Study Questions on a Binder for a Helix-Turn-Helix Protein

The target is a helix-turn-helix protein from Spirosomataceae: MKSKKDLIVDAQPVKEKSVIKLIVEGEEGSLWGRVEYENNLIVDEADSIEQLQKQMRQLLSDFHDLDSKSYEFVIEFDLTAFFIEFDFLKMTKIAELSGLNGSLVRQYATGKKHPSAKQAEKIENAVKQLAQQLSNVHIYAR
The starting binder, which is the first parent: MKRERKFFKIESKEDILEALEELVRDYRRAESFEERKAIIEEVKDVYESALENGVPIPPPSELMAVGDGGGASAMNLVRRMLQ

A model of the two together, with the target as the first chain:
């Protein structure tokens, strides 16, 4: 065929979704997010991760003309923000998996204390172990 | 007490852009959440001073060019402060 251009004029290439890192830090029930995009720093605050992502998508559209369908966020949490988002996790179980005191973990979740890098690593490792355990679960129907 | 609050004398548009350039650079170098929050308060101070002194807020295109491309962040902080 000599005119392949005419046969595929309306075909659009499949866009690869880019990944944009959204760093989230928590305080007193508020989430503070930041994104670096094309050497621009975008910072905002919201009451939930859902709202924060909506606000960040709007800012990326307003300032960079970035189509919200062209990317996904990869969200990185500090510990306080993590427990704000995943408030359904049993803190006593997370503490047990982390080798930490349950009262201390609750203080991290409420923002009364901030963990050391070593304590944060213990909690992250426990969360990752929990995720692996859950991925291996099989539910038996009686 | 880890960060002393910075004060910027705002008498012109150029003063705003210089202050924002420094604050965006500081924000990117900050190593703690408390330090980042303090810098946000200083950005609010810059815009409050500009408004008090009748200095026009730069348009979005100029703010986007501030520092290492941090003008969008400064624009967002202004919108939040003024709401």
The structures and binding effects described here are all computed, not measured, and any of them may be wrong.

1. Arg36 sits in helix 2 of the binder. It forms a salt bridge with the target's Glu25 and lies against the target's Arg34, a neighbor of like charge. The edit is R36I. What does R36I do to the binder's affinity for the target? Prediction: it lowers it, and the parent stays as it was. The model settles on no dependable placement for the edited binder, so its new contacts can't be read. A likely reason is that isoleucine carries no charge and cannot replace the salt bridge to Glu25.

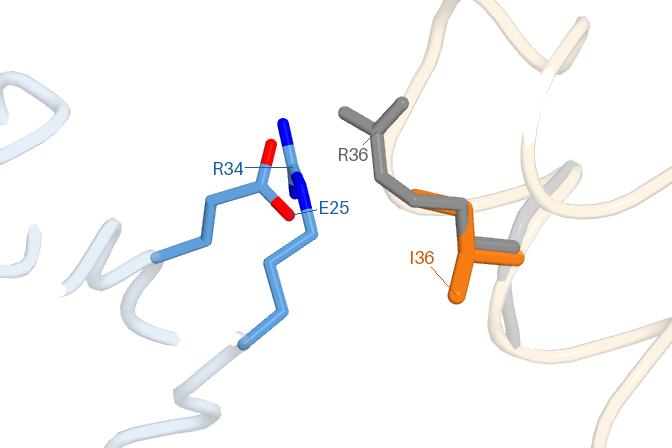
R36I laid onto the parent's pose, with the old side chain in gray, the new one in orange and the target's Glu25 and Arg34 in blue. The close-ups each come from a single predicted structure, whose polar contacts are dashed; a bond that most other predictions lack is treated as absent in the text.

2. Phe33, also in helix 2, rests against the target's Glu25, Glu27 and Trp32. The edit is F33R. Does F33R confer improved recognition of the target? Prediction: no, recognition becomes far worse, and the parent is kept. Again the modelled complex is too uncertain to show what Arg33 would touch. Two acidic target residues nearby might seem to invite a positive charge, but the result suggests that losing the nonpolar aromatic ring beside Trp32 costs more.

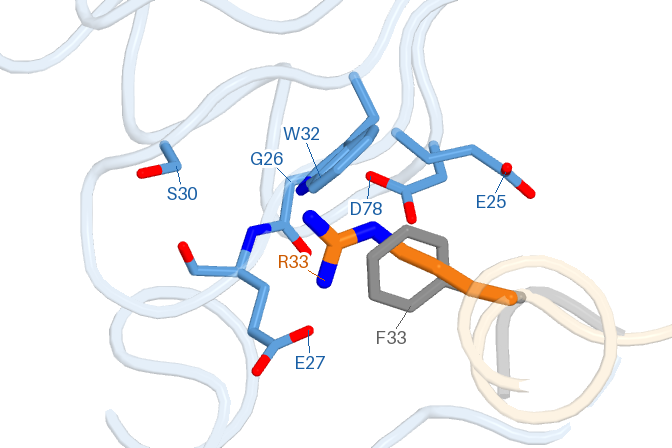
F33R laid onto the parent's pose, with the target's Glu25, Gly26, Glu27, Ser30, Trp32 and Asp78.

3. Arg80, in helix 4, forms a salt bridge with the target's Asp44, and its side chain also hydrogen-bonds to the backbone of the target's Glu45. The edit is R80T. Does R80T strengthen how the binder holds onto the target? Prediction: no, binding stays roughly where it was, and the parent does not change. Thr80 makes no lasting contact with the target. Elsewhere, the binder's Ile40 gains contact with the target's Val43, while the binder's Arg28 loses its packing on Leu41. The gain may offset some of the loss, though the contacts alone don't settle it.

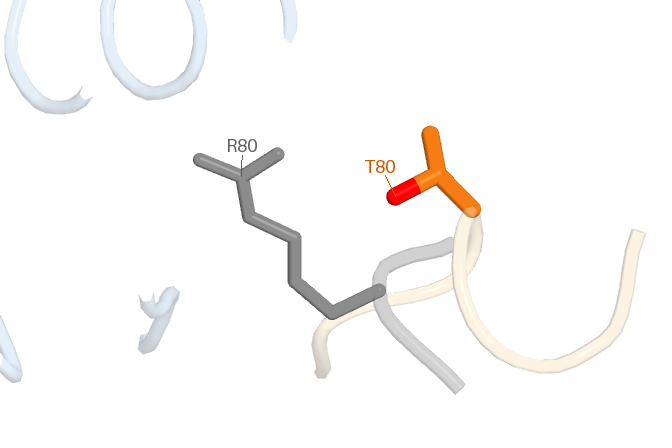
The parent binder laid onto the pose of R80T, where no target residue is close enough to be drawn.

4. The parent still has Arg80, with the same links to the target's Asp44 and Glu45. The edit is R80Q. What does R80Q do to the binder's affinity for the target? Prediction: nothing meaningful; affinity holds steady and the parent remains. Gln80 only grazes Asp44 and Glu45. The binder gains contacts elsewhere: Tyr27 with the target's Arg34, Ile40 with Val43, and Leu63 with Phe63. As with threonine, an uncharged polar side chain appears to be tolerated here, perhaps because of such adjustments.

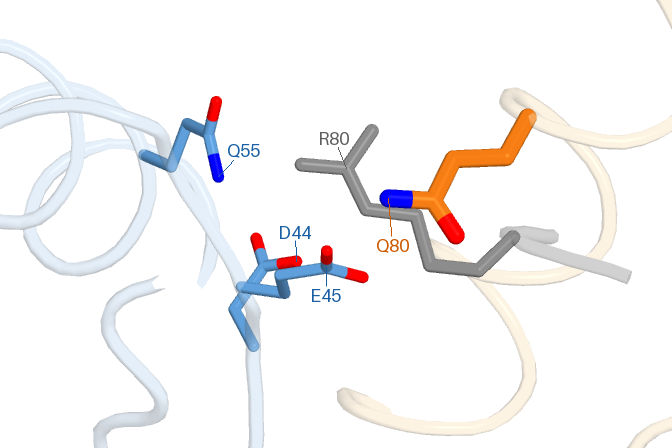
R80Q with the target's Asp44, Glu45 and Gln55.

5. Lys37, in helix 2, forms a salt bridge with the target's Glu27 and packs against it. The edit is K37R. Does K37R confer improved recognition of the target? Prediction: yes, recognition improves, and the edited binder becomes the new parent. Arg37 keeps the salt bridge and now also lies against the target's Trp32. The binder's Phe33 gains contact with Gly26, and its Leu77 with Trp32. The likely reason is that arginine keeps the positive charge while its larger side chain reaches more of the target.

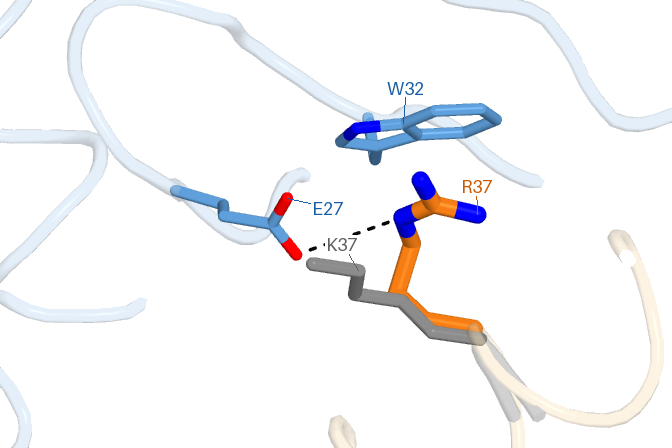
K37R with the target's Glu27 and Trp32.

6. In the new parent, Arg36 still pairs with the target's Glu25 and packs on Arg34. The edit is R36D. Does R36D strengthen how the binder holds onto the target? Prediction: no, binding gets far weaker, and the parent is unchanged. No reliable pose emerges, so there are no new contacts to compare. Aspartate puts a negative charge where the parent's positive one met Glu25, which probably turns attraction into repulsion. The drop is larger than the one predicted for uncharged isoleucine, which fits that reading, although the two edits were tried in different parents.

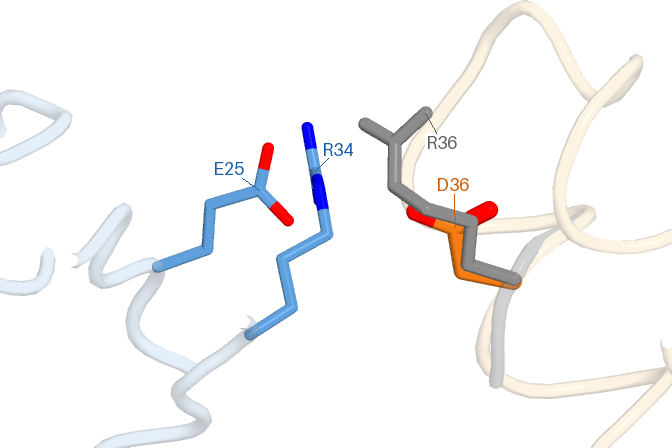
R36D with the target's Glu25 and Arg34.

7. Pro60, in helix 3, packs against the target's Phe63. The edit is P60M. What does P60M do to the binder's affinity for the target? Prediction: it raises it by a large margin, and this binder becomes the parent. Yet Met60 itself makes no lasting contact with the target. The gains lie elsewhere: the backbone of the binder's Asp68 bonds to the backbone of Leu41, and its Ser73 now packs on Val43 and hydrogen-bonds to that residue's backbone. There are losses too, at the binder's Arg28, Ile40 and Asn76. The benefit may come from this wider rearrangement, but the contacts don't show how residue 60 would cause it.

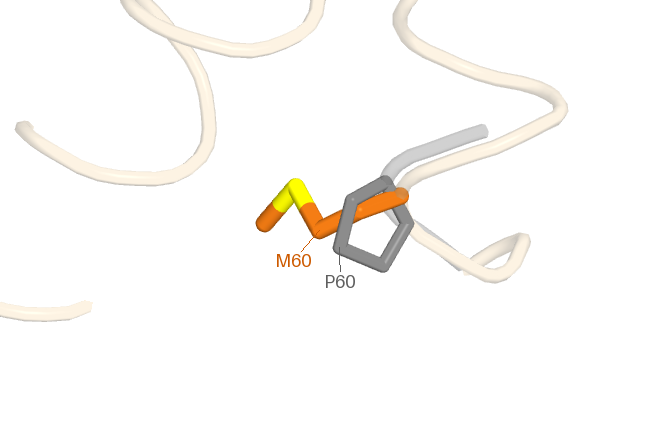
The parent binder laid onto the pose of P60M, where no target residue is close enough to be drawn.

8. Asp68 lies in a loop of the binder, where its backbone hydrogen-bonds to the backbone of the target's Leu41. The edit is D68L. Does D68L confer improved recognition of the target? Prediction: no, recognition is far worse, and the parent stands. The model cannot place this variant with any confidence. The known contact runs through the backbone, which leucine has as well, so it doesn't explain the drop. Replacing a charged side chain with a nonpolar one may disturb the loop, but that is only a guess.

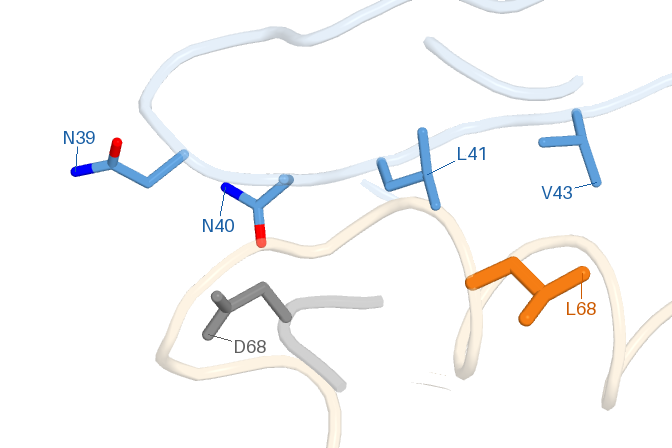
D68L laid onto the parent's pose, with the target's Asn39, Asn40, Leu41 and Val43.

9. Leu77, in helix 4, packs against the target's Trp32, Asp44 and Glu45. The edit is L77G. Does L77G strengthen how the binder holds onto the target? Prediction: no, binding becomes much weaker, and the parent is retained. Gly77 keeps only a hydrogen bond from its backbone to Asp44. The binder's Arg28, Arg37 and Ile40 pick up contacts with the target's Asn39, Glu27 and Trp32 in turn, while Tyr27 loses Arg34 and Ala72 loses Phe63. Glycine has no side chain to replace leucine's bulk, which is probably the main cost.

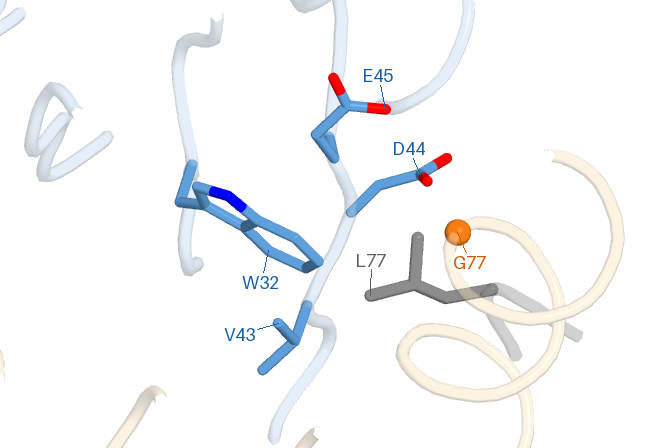
L77G with the target's Trp32, Val43, Asp44 and Glu45.

10. Arg80 in the current parent again bridges to the target's Asp44 and bonds to the backbone of Glu45. The edit is R80Y. What does R80Y do to the binder's affinity for the target? Prediction: it lowers it severely, and the parent stays in place. The computed pose is too unsure to reveal any contacts for Tyr80. A bulky aromatic ring without a positive charge seems a poor partner for this acidic patch. Threonine and glutamine were predicted to be harmless here, but in an earlier parent, so the comparison is not a clean one.

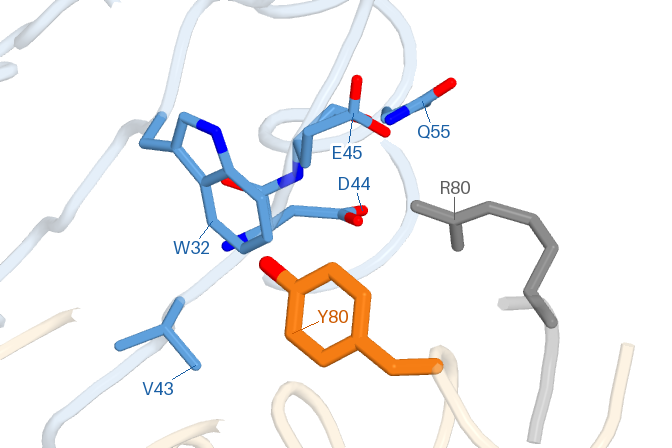
R80Y laid onto the parent's pose, with the target's Trp32, Val43, Asp44, Glu45 and Gln55.

11. Phe33 still lies against the target's Glu25, Glu27 and Trp32. The edit is F33Q. Does F33Q confer improved recognition of the target? Prediction: no, recognition is much worse, and the parent carries on. The model offers no trustworthy arrangement of the complex. Like arginine before it, glutamine is polar and lacks an aromatic ring, so it probably makes a weak substitute beside Trp32.

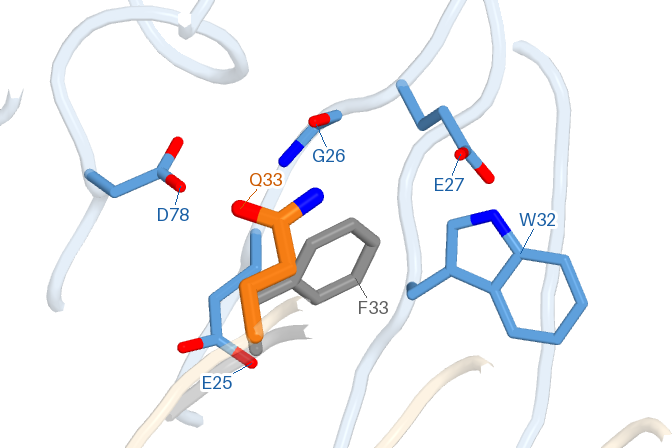
F33Q laid onto the parent's pose, with the target's Glu25, Gly26, Glu27, Trp32 and Asp78.

12. Asp68, in the loop, keeps its backbone-to-backbone hydrogen bond with the target's Leu41. The edit is D68T. Does D68T strengthen how the binder holds onto the target? Prediction: no, binding weakens greatly, and the parent is not replaced. Here too the pose is unreliable. Threonine is polar, unlike leucine, yet it fares just as badly, so polarity alone doesn't rescue this position. Both replacements remove the negative charge, which may matter, though no contact of the Asp68 side chain with the target explains why.

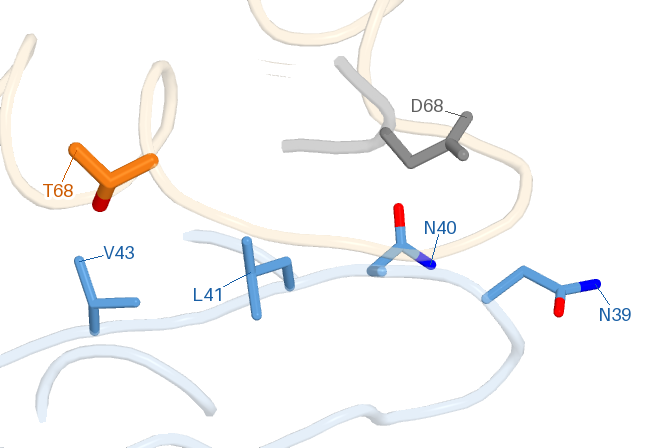
D68T laid onto the parent's pose, with the target's Asn39, Asn40, Leu41 and Val43.

13. The parent's Phe33 has the same three target neighbors, Glu25, Glu27 and Trp32. The edit is F33M. What does F33M do to the binder's affinity for the target? Prediction: it lowers it, and the parent holds its place. Met33 still packs on Glu25 and Trp32 but no longer on Glu27. The binder's Arg37 and Ile40 gain contacts with Glu27 and Trp32, while Tyr27 loses Arg34 and Met81 loses Trp32. Methionine is nonpolar, which may be why the drop is smaller than with arginine or glutamine, but it has no aromatic ring.

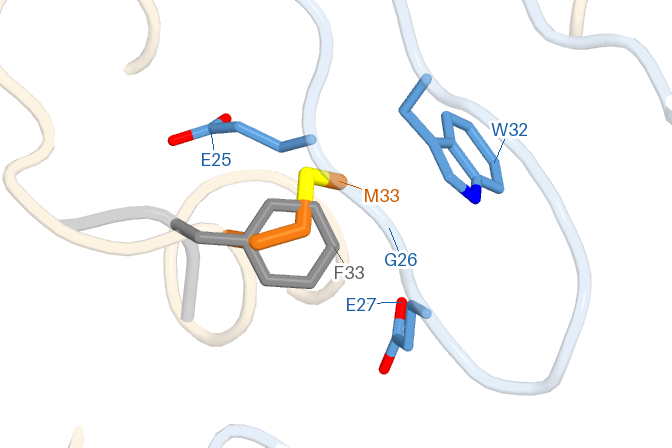
F33M with the target's Glu25, Gly26, Glu27 and Trp32.

14. Arg80 holds its salt bridge with the target's Asp44 and its hydrogen bond to the backbone of Glu45. The edit is R80L. Does R80L confer improved recognition of the target? Prediction: no, recognition falls far below the parent's, and the parent remains. The modelled complex is too uncertain for contacts to be read. Leucine is nonpolar and uncharged, so it can offer neither the salt bridge nor the hydrogen bond, a likely handicap next to acidic residues.

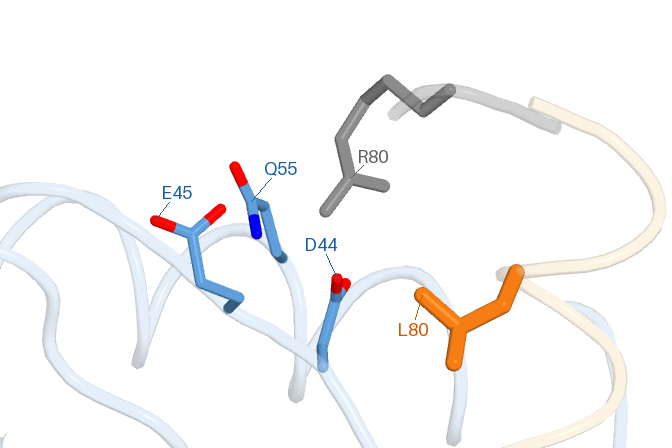
R80L laid onto the parent's pose, with the target's Asp44, Glu45 and Gln55.

15. Phe33 is once more the residue in question, set against the target's Glu25, Glu27 and Trp32. The edit is F33H. Does F33H strengthen how the binder holds onto the target? Prediction: no, binding gets much weaker, and the parent is kept. On paper, His33 looks good: it packs on all three neighbors and adds hydrogen bonds to both glutamates. Elsewhere, the binder's Tyr27 loses Arg34, Arg80 loses its bond to the backbone of Glu45, and Met81 loses Trp32. Those losses may contribute. Histidine is aromatic but more polar than phenylalanine, so a ring alone doesn't seem to be enough.

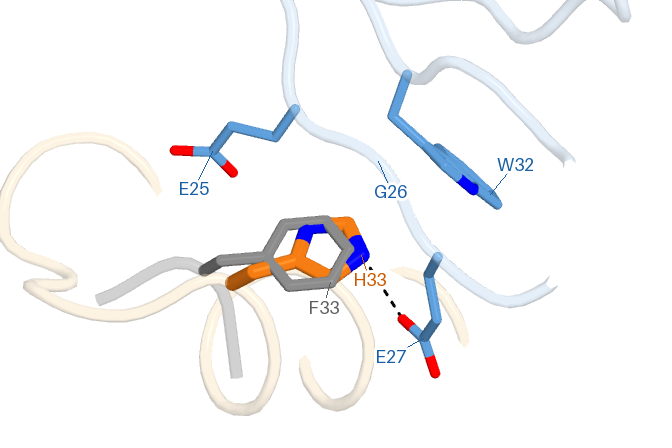
F33H with the target's Glu25, Gly26, Glu27 and Trp32.

16. Arg28, in helix 1, forms a salt bridge with the target's Glu36 and packs on Leu41. The edit is R28L. What does R28L do to the binder's affinity for the target? Prediction: it lowers it, and the parent does not change. Leu28 keeps the packing on Leu41 but loses the salt bridge. The binder's Asp68 gains contact with Asn40, while Ser73 loses Val43. The missing charge opposite Glu36 is the likeliest cause.

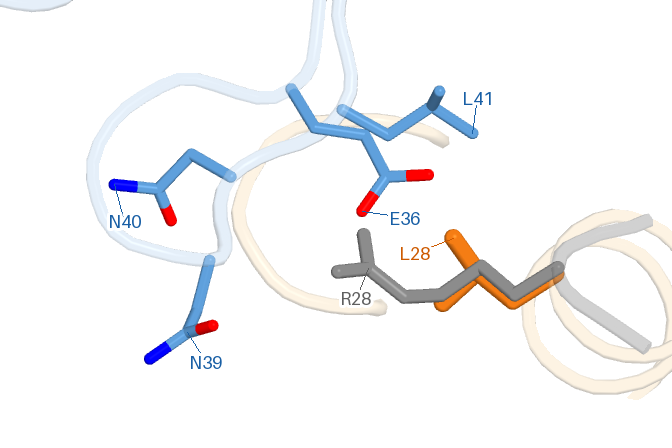
R28L with the target's Glu36, Asn39, Asn40 and Leu41.

17. Glu34, in helix 2, comes only marginally close to the target's His114. The edit is E34K. Does E34K confer improved recognition of the target? Prediction: no; recognition is essentially unaffected, and the parent stays. Lys34 makes no lasting contact, though the binder's Arg28 gains a hydrogen bond to the backbone of Asn39. Since Glu34 does so little at the interface, even a reversal of charge probably has little to disturb.

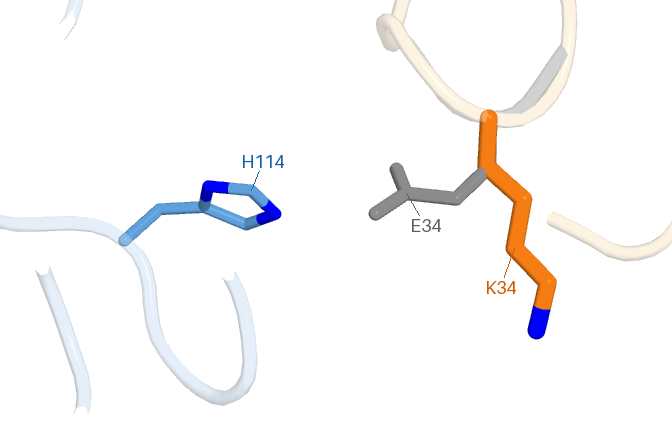
E34K with the target's His114.

The best design is therefore the parent that emerges from step 7. It carries two edits, K37R and P60M, and is predicted to bind far better than the starting binder.

Best design: MKRERKFFKIESKEDILEALEELVRDYRRAESFEERRAIIEEVKDVYESALENGVPIPPMSELMAVGDGGGASAMNLVRRMLQ

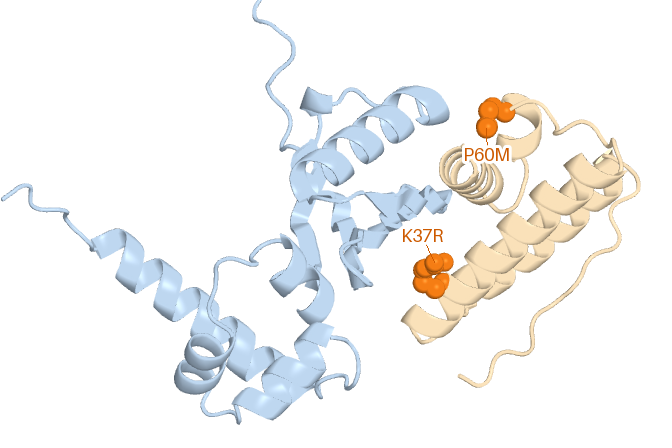
The whole final complex, with the target in pale blue, the binder in pale orange and the side chains that differ from the start as orange spheres.

What does this target want from a binder? The predictions favor positive charges facing its acidic residues: Arg28 opposite Glu36, Arg36 opposite Glu25, and Arg37 opposite Glu27, where arginine outdoes lysine. Arg80, opposite Asp44, is less clear-cut. Threonine and glutamine match it in the starting binder, while leucine and tyrosine fail in the later parent, so the safest choice is to keep arginine and avoid bulky nonpolar or aromatic replacements.

The predictions also favor nonpolar bulk around Trp32. Position 33 calls for phenylalanine: methionine is worse, and arginine, glutamine and histidine are far worse. Position 77 calls for a side chain with the bulk of leucine, not glycine.

Two positions matter for reasons the contacts leave open. Asp68 is best left alone, since both replacements tried there are predicted to do great harm. Methionine is strongly favored over proline at position 60, despite making no lasting contact itself. Position 34, at the edge of the interface, appears free to vary. Above all, the predictions warn against placing a negative charge at position 36, facing Glu25, and against trading Phe33 for a polar side chain, even one that gains hydrogen bonds.